The target is a toxin from Mesorhizobium.

Target sequence: MKRALRLRPAARKDIREIWDYTSRTWSRAKANEYVRMLTGSLNVVDVNPGLARPAGIGEAGLRKFVAGSHVLYFHIEPESIDVVRILHGSMDPKLHL

Starting binder sequence: MKVATVTAITESGETIKVKVYIIDLGDPDDPLLEFNNGYSSELYSAEELGLDDDSEDYVDVDLYNDNDEVVLKIRISKEDLKKIVELAKKQ

Computed backbone of the complex, before any changes:
């Protein structure tokens, strides 16, 4: 990954909660695989920024990318990706951004 | 995400090699870590493992099968883990 990955505290908490839920629902192995897929999708965005669409809400310039059952919300900067939140696709993002 | 290998000691005293998945979440001094030898650990933060705690030299980790049963208990040097985390920052 060319850009540095930065997760805001809320996004770090989001990942922990996703792991906890997935682990209880399926297994620790599945939770580990899912978190690796979520964080790995940011490498996909780093290589192909055009895959990230405007979020349409929140901070100006905020982008989003769907990964699995979640939507990652982030800014793409020249040297970093700044991850604001990682929300389940069923959540209303206005309530959490 | 980075992957490294660390030497671990089992309860029987056997040394084994274990993969360490290192997931950088924006604080390179406090990444997420998973230990894996075909059986998977929980997902830990460096803080949870107490890597900066000088009172102990080792961390104890459980490895689970697909039924969430502990199948192996391993012990890993904090010094080795700190080196792995530092090397991951350079990559």
């Amino acid at each position: 990954m060319k850009r540095a990955l930065r997760l805001r505290p809320a996004a770090r908490k989001d990942i922990r909660e996703i792991w906890d839920y997935t682990s209880r629902t399926w297994s620790r192995a599945k939770a580990n695989e899912y978190v690796r897929m979520l964080t790995g999708s940011l490498n996909v965005v780093d290589v192909n920024p055009g895959l990230a669409r405007p979020a349409g809400i929140g901070e100006a310039g905020l982008r989003k990318f769907v990964a699995g059952s979640h939507v990652l919300y982030f800014h793409i900067e020249p040297e970093s990706i700044d991850v604001v939140r990682i929300l389940h696709g069923s959540m209303d993002p206005k309530l959490h951004l | 995400m980075k992957v490294a290998t660390v030497t671990a000691i089992t309860e029987s005293g056997e040394t084994i090699k274990v993969k360490v998945y290192i997931i950088d979440l924006g604080d390179p001094d406090d990444p997420l870590l998973e230990f894996n030898n075909g059986y998977s650990s929980e997902l830990y933060s460096a803080e949870e493992l107490g890597l900066d705690d000088d009172s102990e030299d080792y961390v104890d980790v459980d490895l689970y099968n697909d039924n969430d049963e502990v199948v192996l208990k391993i012990r890993i040097s904090k010094e080795d883990l700190k080196k792995i985390v530092e090397l991951a920052k350079k990559q």

All structures and changes in binding described here are computer predictions, with no laboratory measurement behind them.

## Step 1

Problem: Binder loop residue S41 hydrogen-bonds through its backbone to target N32. Does S41H make the predicted association less stable?

Solution: Yes, it becomes less stable, and the model finds no reliable placement for the binder. Histidine has the same backbone atoms, so the loop may depend on serine's small, polar side chain for its shape. The starting design remains the running best.

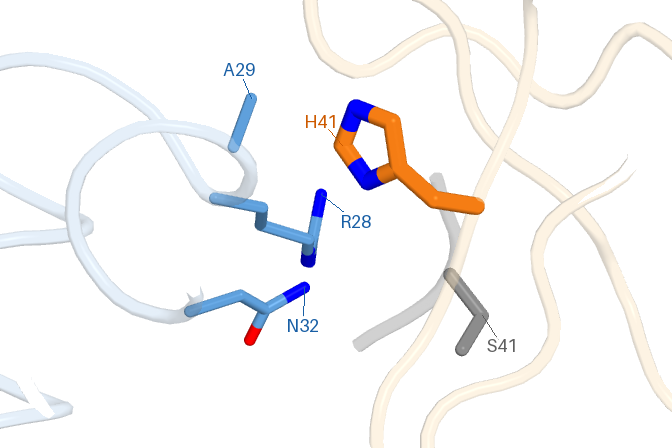
S41H near target R28, A29 and N32, with the old side chain gray, the new one orange and target residues blue. The close-ups each come from a single predicted structure, whose polar contacts are dashed; the text counts only contacts that most of the models share.

## Step 2

Problem: Binder strand residue D24 grazes target L5, and loop residue D30 forms a salt bridge with target R12. Is D24I/D30I expected to bind worse?

Solution: Yes, worse, with no dependable pose. Removing two negative charges, one paired with arginine, is a plausible cause, though their effects cannot be separated. Neither replacement is kept.

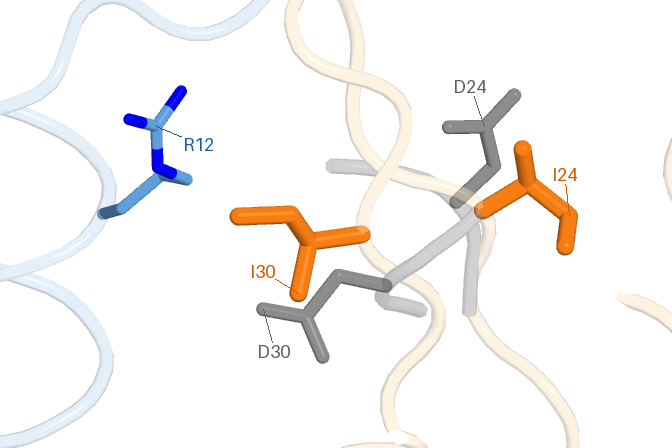
D24I and D30I with target R12.

## Step 3

Problem: Binder loop residue L25 lies against target L7, R12 and I15, with backbone hydrogen bonds to the first two. Binder S41 bonds to target N32. Is L25K/S41A neutral for predicted binding?

Solution: No, it is detrimental, and the binder's position becomes uncertain. Lysine may be unwelcome beside greasy side chains and a positive arginine, while alanine lacks serine's hydroxyl. Both are dropped.

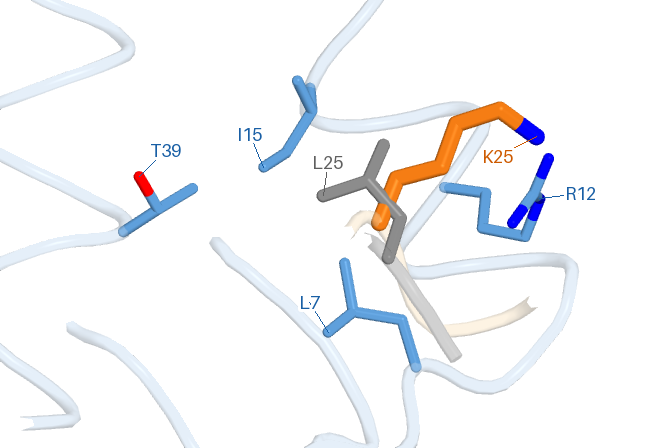
L25K, overlaid on the earlier pose, with target L7, R12, I15 and T39.

## Step 4

Problem: Binder loop residue S40 touches target A29. In another loop, D68 touches target S27 and holds R28 by a salt bridge and a hydrogen bond to its backbone. Could S40Y/D68Q cost the binder some of its modelled grip?

Solution: Yes, the grip loosens, and no convincing complex emerges. Glutamine cannot form the salt bridge, and tyrosine may crowd A29. The running best stands.

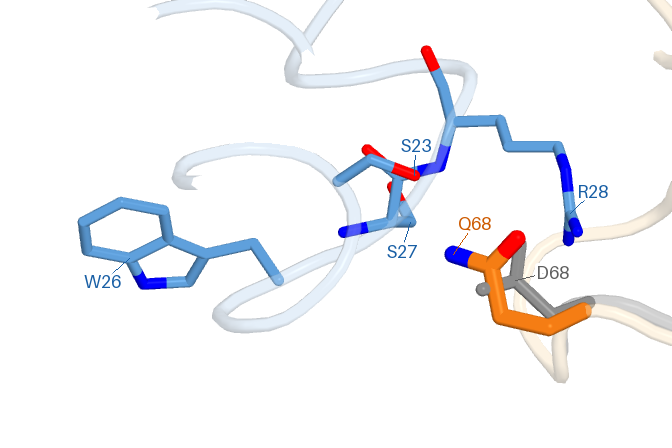
D68Q, overlaid on the earlier pose, with target S23, W26, S27 and R28.

## Step 5

Problem: Binder L25 sits against target L7, R12 and I15, and binder S41 bonds to target N32. Does L25M/S41K destabilize the computed association?

Solution: Yes, it is less stable, and its geometry is unclear. Methionine preserves leucine's greasiness, but lysine brings positive charge toward an arginine-rich surface. Losing S41 could also be enough, as step 1 suggests. The pair is discarded.

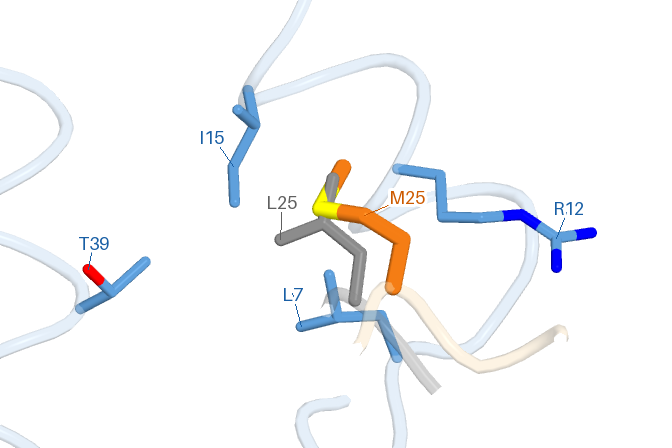
L25M with target L7, R12, I15 and T39.

## Step 6

Problem: Binder loop residue E48 forms a salt bridge with target R16, and strand residue Y64 rests on target R28. Is E48D/Y64A predicted to bind worse?

Solution: Yes, worse, without a trustworthy pose. Aspartate keeps the charge but has less reach, and alanine removes the ring that supports R28. Either could matter, and neither is retained.

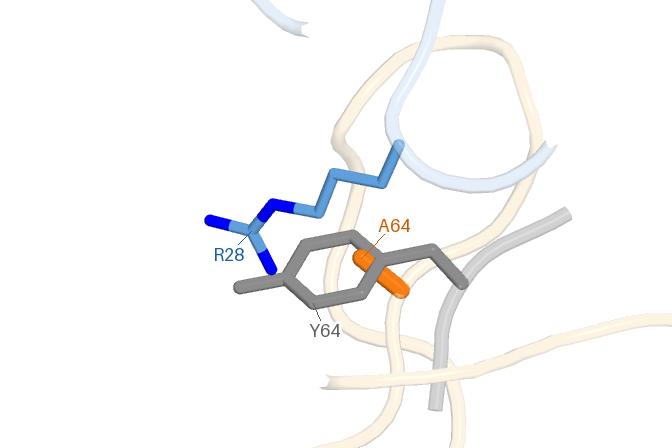
Y64A with target R28.

## Step 7

Problem: Binder loop residue E47 has no lasting contact with the target. Is E47S a neutral change in the prediction?

Solution: No, it is beneficial. S47 has no lasting contact either, so the contacts do not explain the gain. E47S enters the running best.

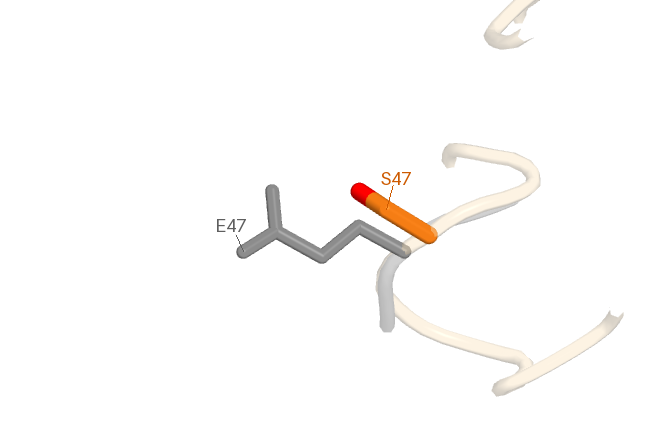
E47S, with no target residue near enough to draw.

## Step 8

Problem: Binder loop residue D27 only brushes target R12. Could D27S weaken the predicted grip?

Solution: Yes, the grip loosens greatly, and the binder has no settled position. So light a contact hardly explains the loss, although the overall negative charge may matter. The running best keeps D27.

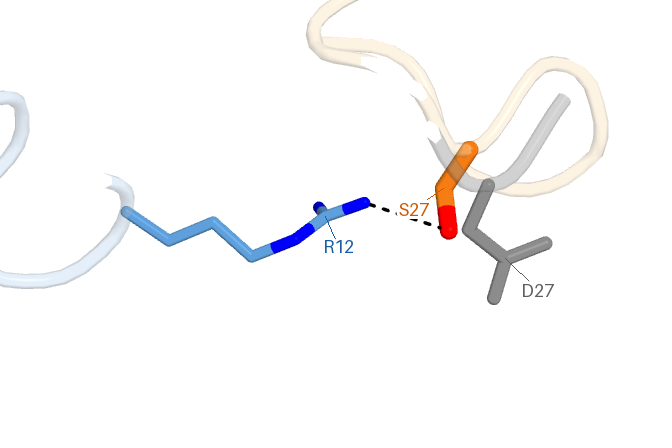
D27S with target R12.

## Step 9

Problem: Binder D27 brushes target R12, while binder strand residue N36 has no steady partner on the target. Does D27S/N36D make the modelled association less stable?

Solution: No, it becomes more stable. S27 makes no steady contact, and binder D36 just reaches target R36. Binder L25 loses its packing on target L7 and its backbone bonds to L7 and R12. In exchange, binder D24 meets L7 and forms a salt bridge with R12, and binder D30 adds a backbone bond to R12.

Compared with step 8, adding N36D turns a loss into a gain, perhaps by restoring negative charge at a useful spot. Both replacements are carried forward.

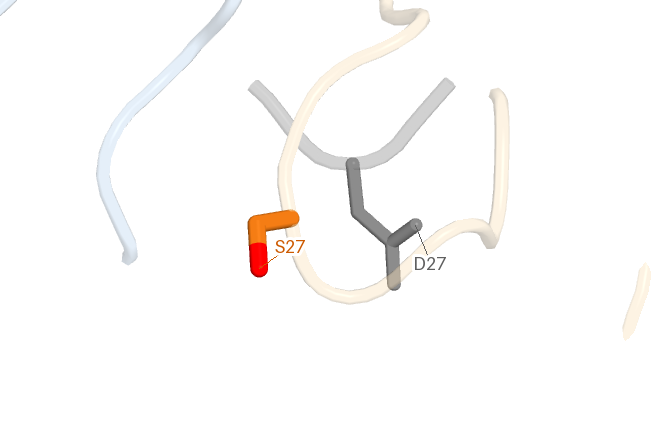
D27S, with the old binder overlaid on the new pose and no target residue near enough to draw.

## Step 10

Problem: Binder S41 still makes its backbone hydrogen bond to target N32. Is S41G expected to bind worse?

Solution: Yes, far worse, with no credible placement. Glycine may leave the loop too flexible. Since both larger and smaller residues fare poorly here, serine's particular size and hydroxyl probably matter. S41 stays.

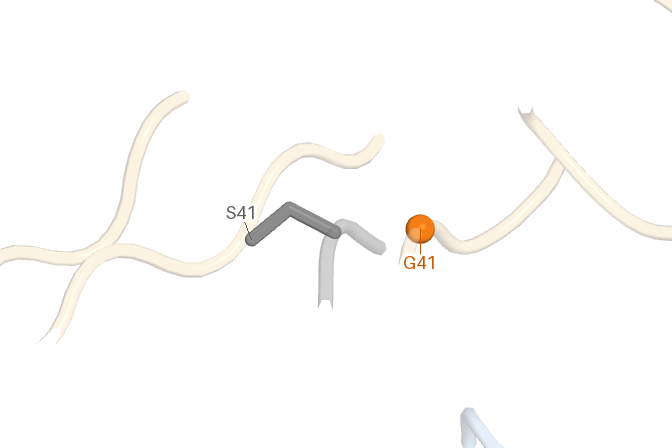
S41G, with no target residue near enough to draw.

## Step 11

Problem: Binder S40 touches target A29. Nearby loop residue L43 nestles against target W19 and bonds through its backbone to target R16. Is S40T/L43V neutral for computed binding?

Solution: No, it is strongly detrimental, and the pose is unresolved. Both new side chains branch close to the backbone, which may strain the loop, and valine may fall short of W19. Neither is adopted.

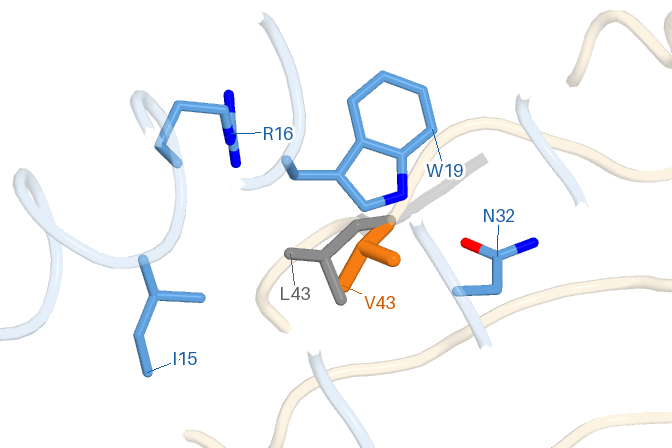
L43V with target I15, R16, W19 and N32.

## Step 12

Problem: Binder S40 again starts against target A29, and binder L43 against target W19 and R16. Could S40L/L43S cost some predicted grip?

Solution: Yes, a great deal, and no reliable arrangement appears. Serine offers tryptophan little greasy surface, while leucine may be too bulky at position 40. The running best is unchanged.

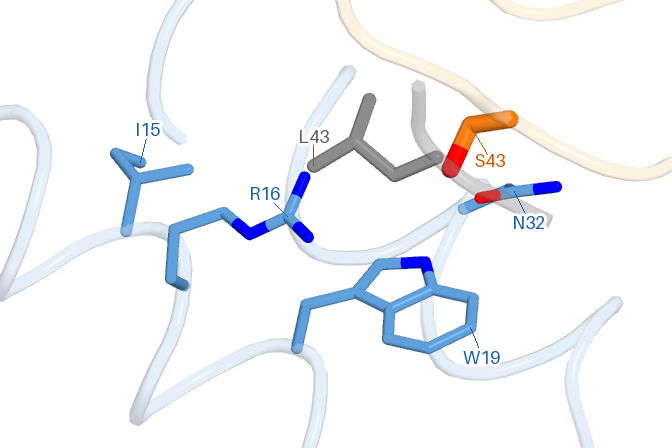
L43S, overlaid on the earlier pose, with target I15, R16, W19 and N32.

## Step 13

Problem: Binder strand residue I16 makes no steady target contact. On another strand, E34 touches and hydrogen-bonds to target N32 and forms a salt bridge with target R36. Does I16V/E34T make the predicted association less stable?

Solution: No, it becomes much more stable. V16 stays out of contact, and T34 keeps only the packing on N32. Binder E42 gains packing on target R28, and binder L43 on target R16. Threonine suits strands and may let the surfaces settle closer, but neither replacement is tested alone. Both join the running best.

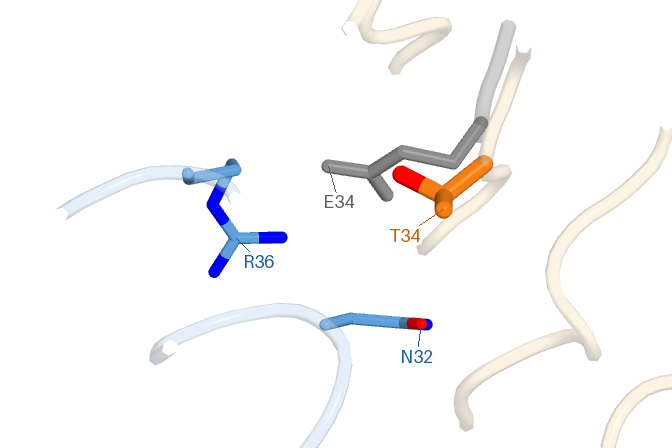
E34T with target N32 and R36.

## Step 14

Problem: Binder strand residue L33 has no regular target contact, and binder Y64 lies against target R28. Is L33F/Y64E modelled to bind worse?

Solution: Yes, far worse. F33 remains out of contact. E64 touches R28 and adds a salt bridge, and binder D68 gains packing on R28. These contacts do not explain the loss, which may reflect the missing tyrosine ring or crowding by phenylalanine. Both are rejected.

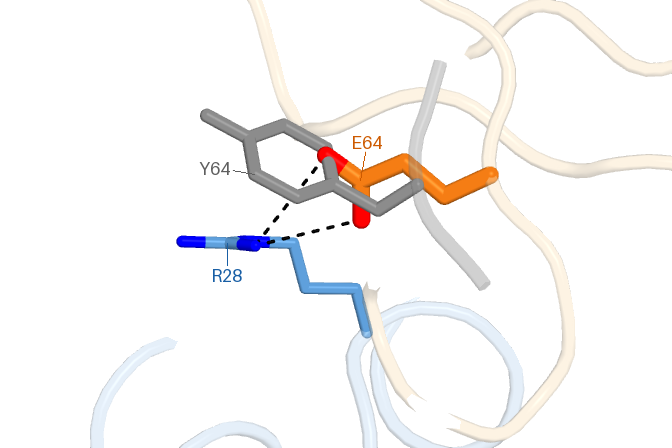
Y64E with target R28.

## Step 15

Problem: Binder strand residue Y21 leans on target R36, and loop residue G26 skims target R12. Is Y21R/G26D neutral for predicted binding?

Solution: No, it is detrimental. D26 touches target A4, and R21 still contacts R36, putting two positive charges together. Repulsion is a likely contributor, though losing glycine's flexibility could also count. The running best holds.

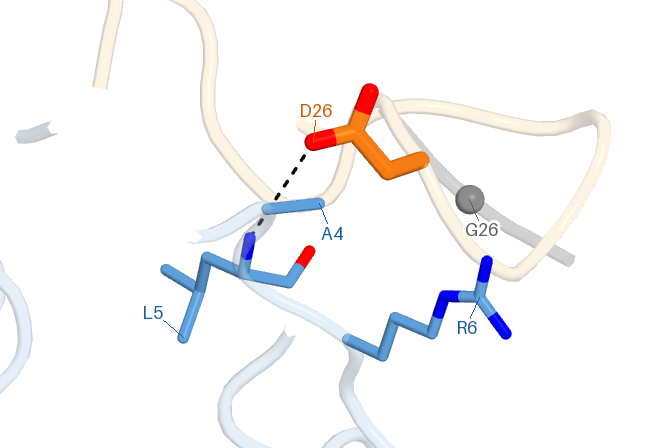
G26D, with the old binder overlaid on the new pose, beside target A4, L5 and R6.

## Step 16

Problem: Binder Y64 rests its ring on target R28. Could Y64E alone reduce the computed grip?

Solution: Yes, the grip loosens sharply. E64 touches R28 and forms a salt bridge, but binder E42 loses its packing on R28, and binder L43 its backbone bond to target R16. Together with steps 6 and 14, this suggests that a broad ring serves R28 better here than another charge. Y64 stays.

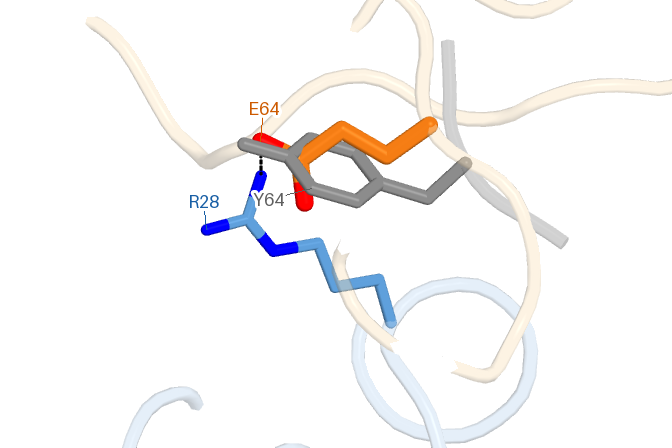
Y64E on its own, with target R28.

## Step 17

Problem: Binder strand residue L32 lies against target R12. Does L32I make the modelled association less stable?

Solution: Yes, it is less stable. I32 still touches R12, but binder L43 loses its packing on target R16. The different branching may shift how the binder sits. L32 is retained.

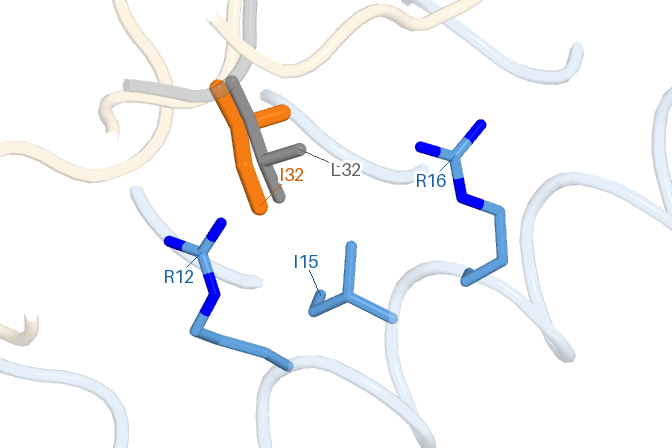
L32I with target R12, I15 and R16.

## What the target favors

The best design overall comes from step 13 and carries I16V/D27S/E34T/N36D/E47S. It has a confidently modelled interface and is predicted to bind far better than the starting design.

Final binder sequence: MKVATVTAITESGETVKVKVYIIDLGSPDDPLLTFDNGYSSELYSASELGLDDDSEDYVDVDLYNDNDEVVLKIRISKEDLKKIVELAKKQ

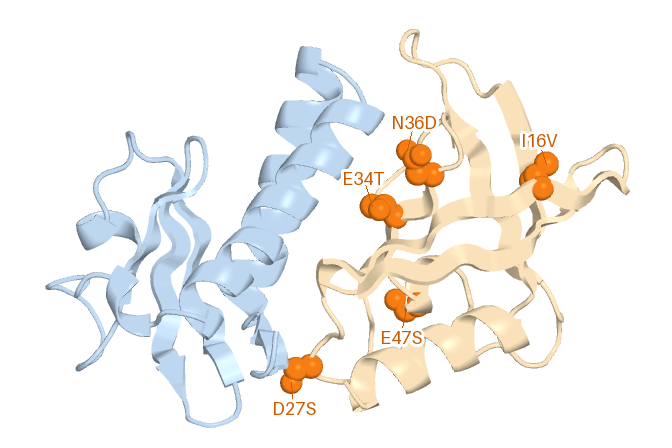
The final complex, with the target pale blue, the binder pale orange and the replaced side chains as orange spheres.

The predictions favor acidic side chains facing the target's helical arginines: binder D24 and D30 at R12, E48 at R16, and E42 and D68 at R28. They also favor broad or greasy side chains alongside them: binder L32 on R12, L43 on R16 and W19, Y64 on R28, and M1, Y21 and I23 around R36. Near target A29 and N32, small polar residues fit best, namely binder S40, S41 and T34. Many of these preferences rest on contacts or paired replacements, with the clearest individual evidence for S41, Y64 and L32.

The predictions argue against placing positive charge beside the arginines, replacing S41, enlarging S40, shortening L43, or giving up D27 without the accompanying N36D. Salt bridges alone are a poor guide: modelled binding improves when the one at binder position 34 is lost and falls when one displaces the ring at position 64.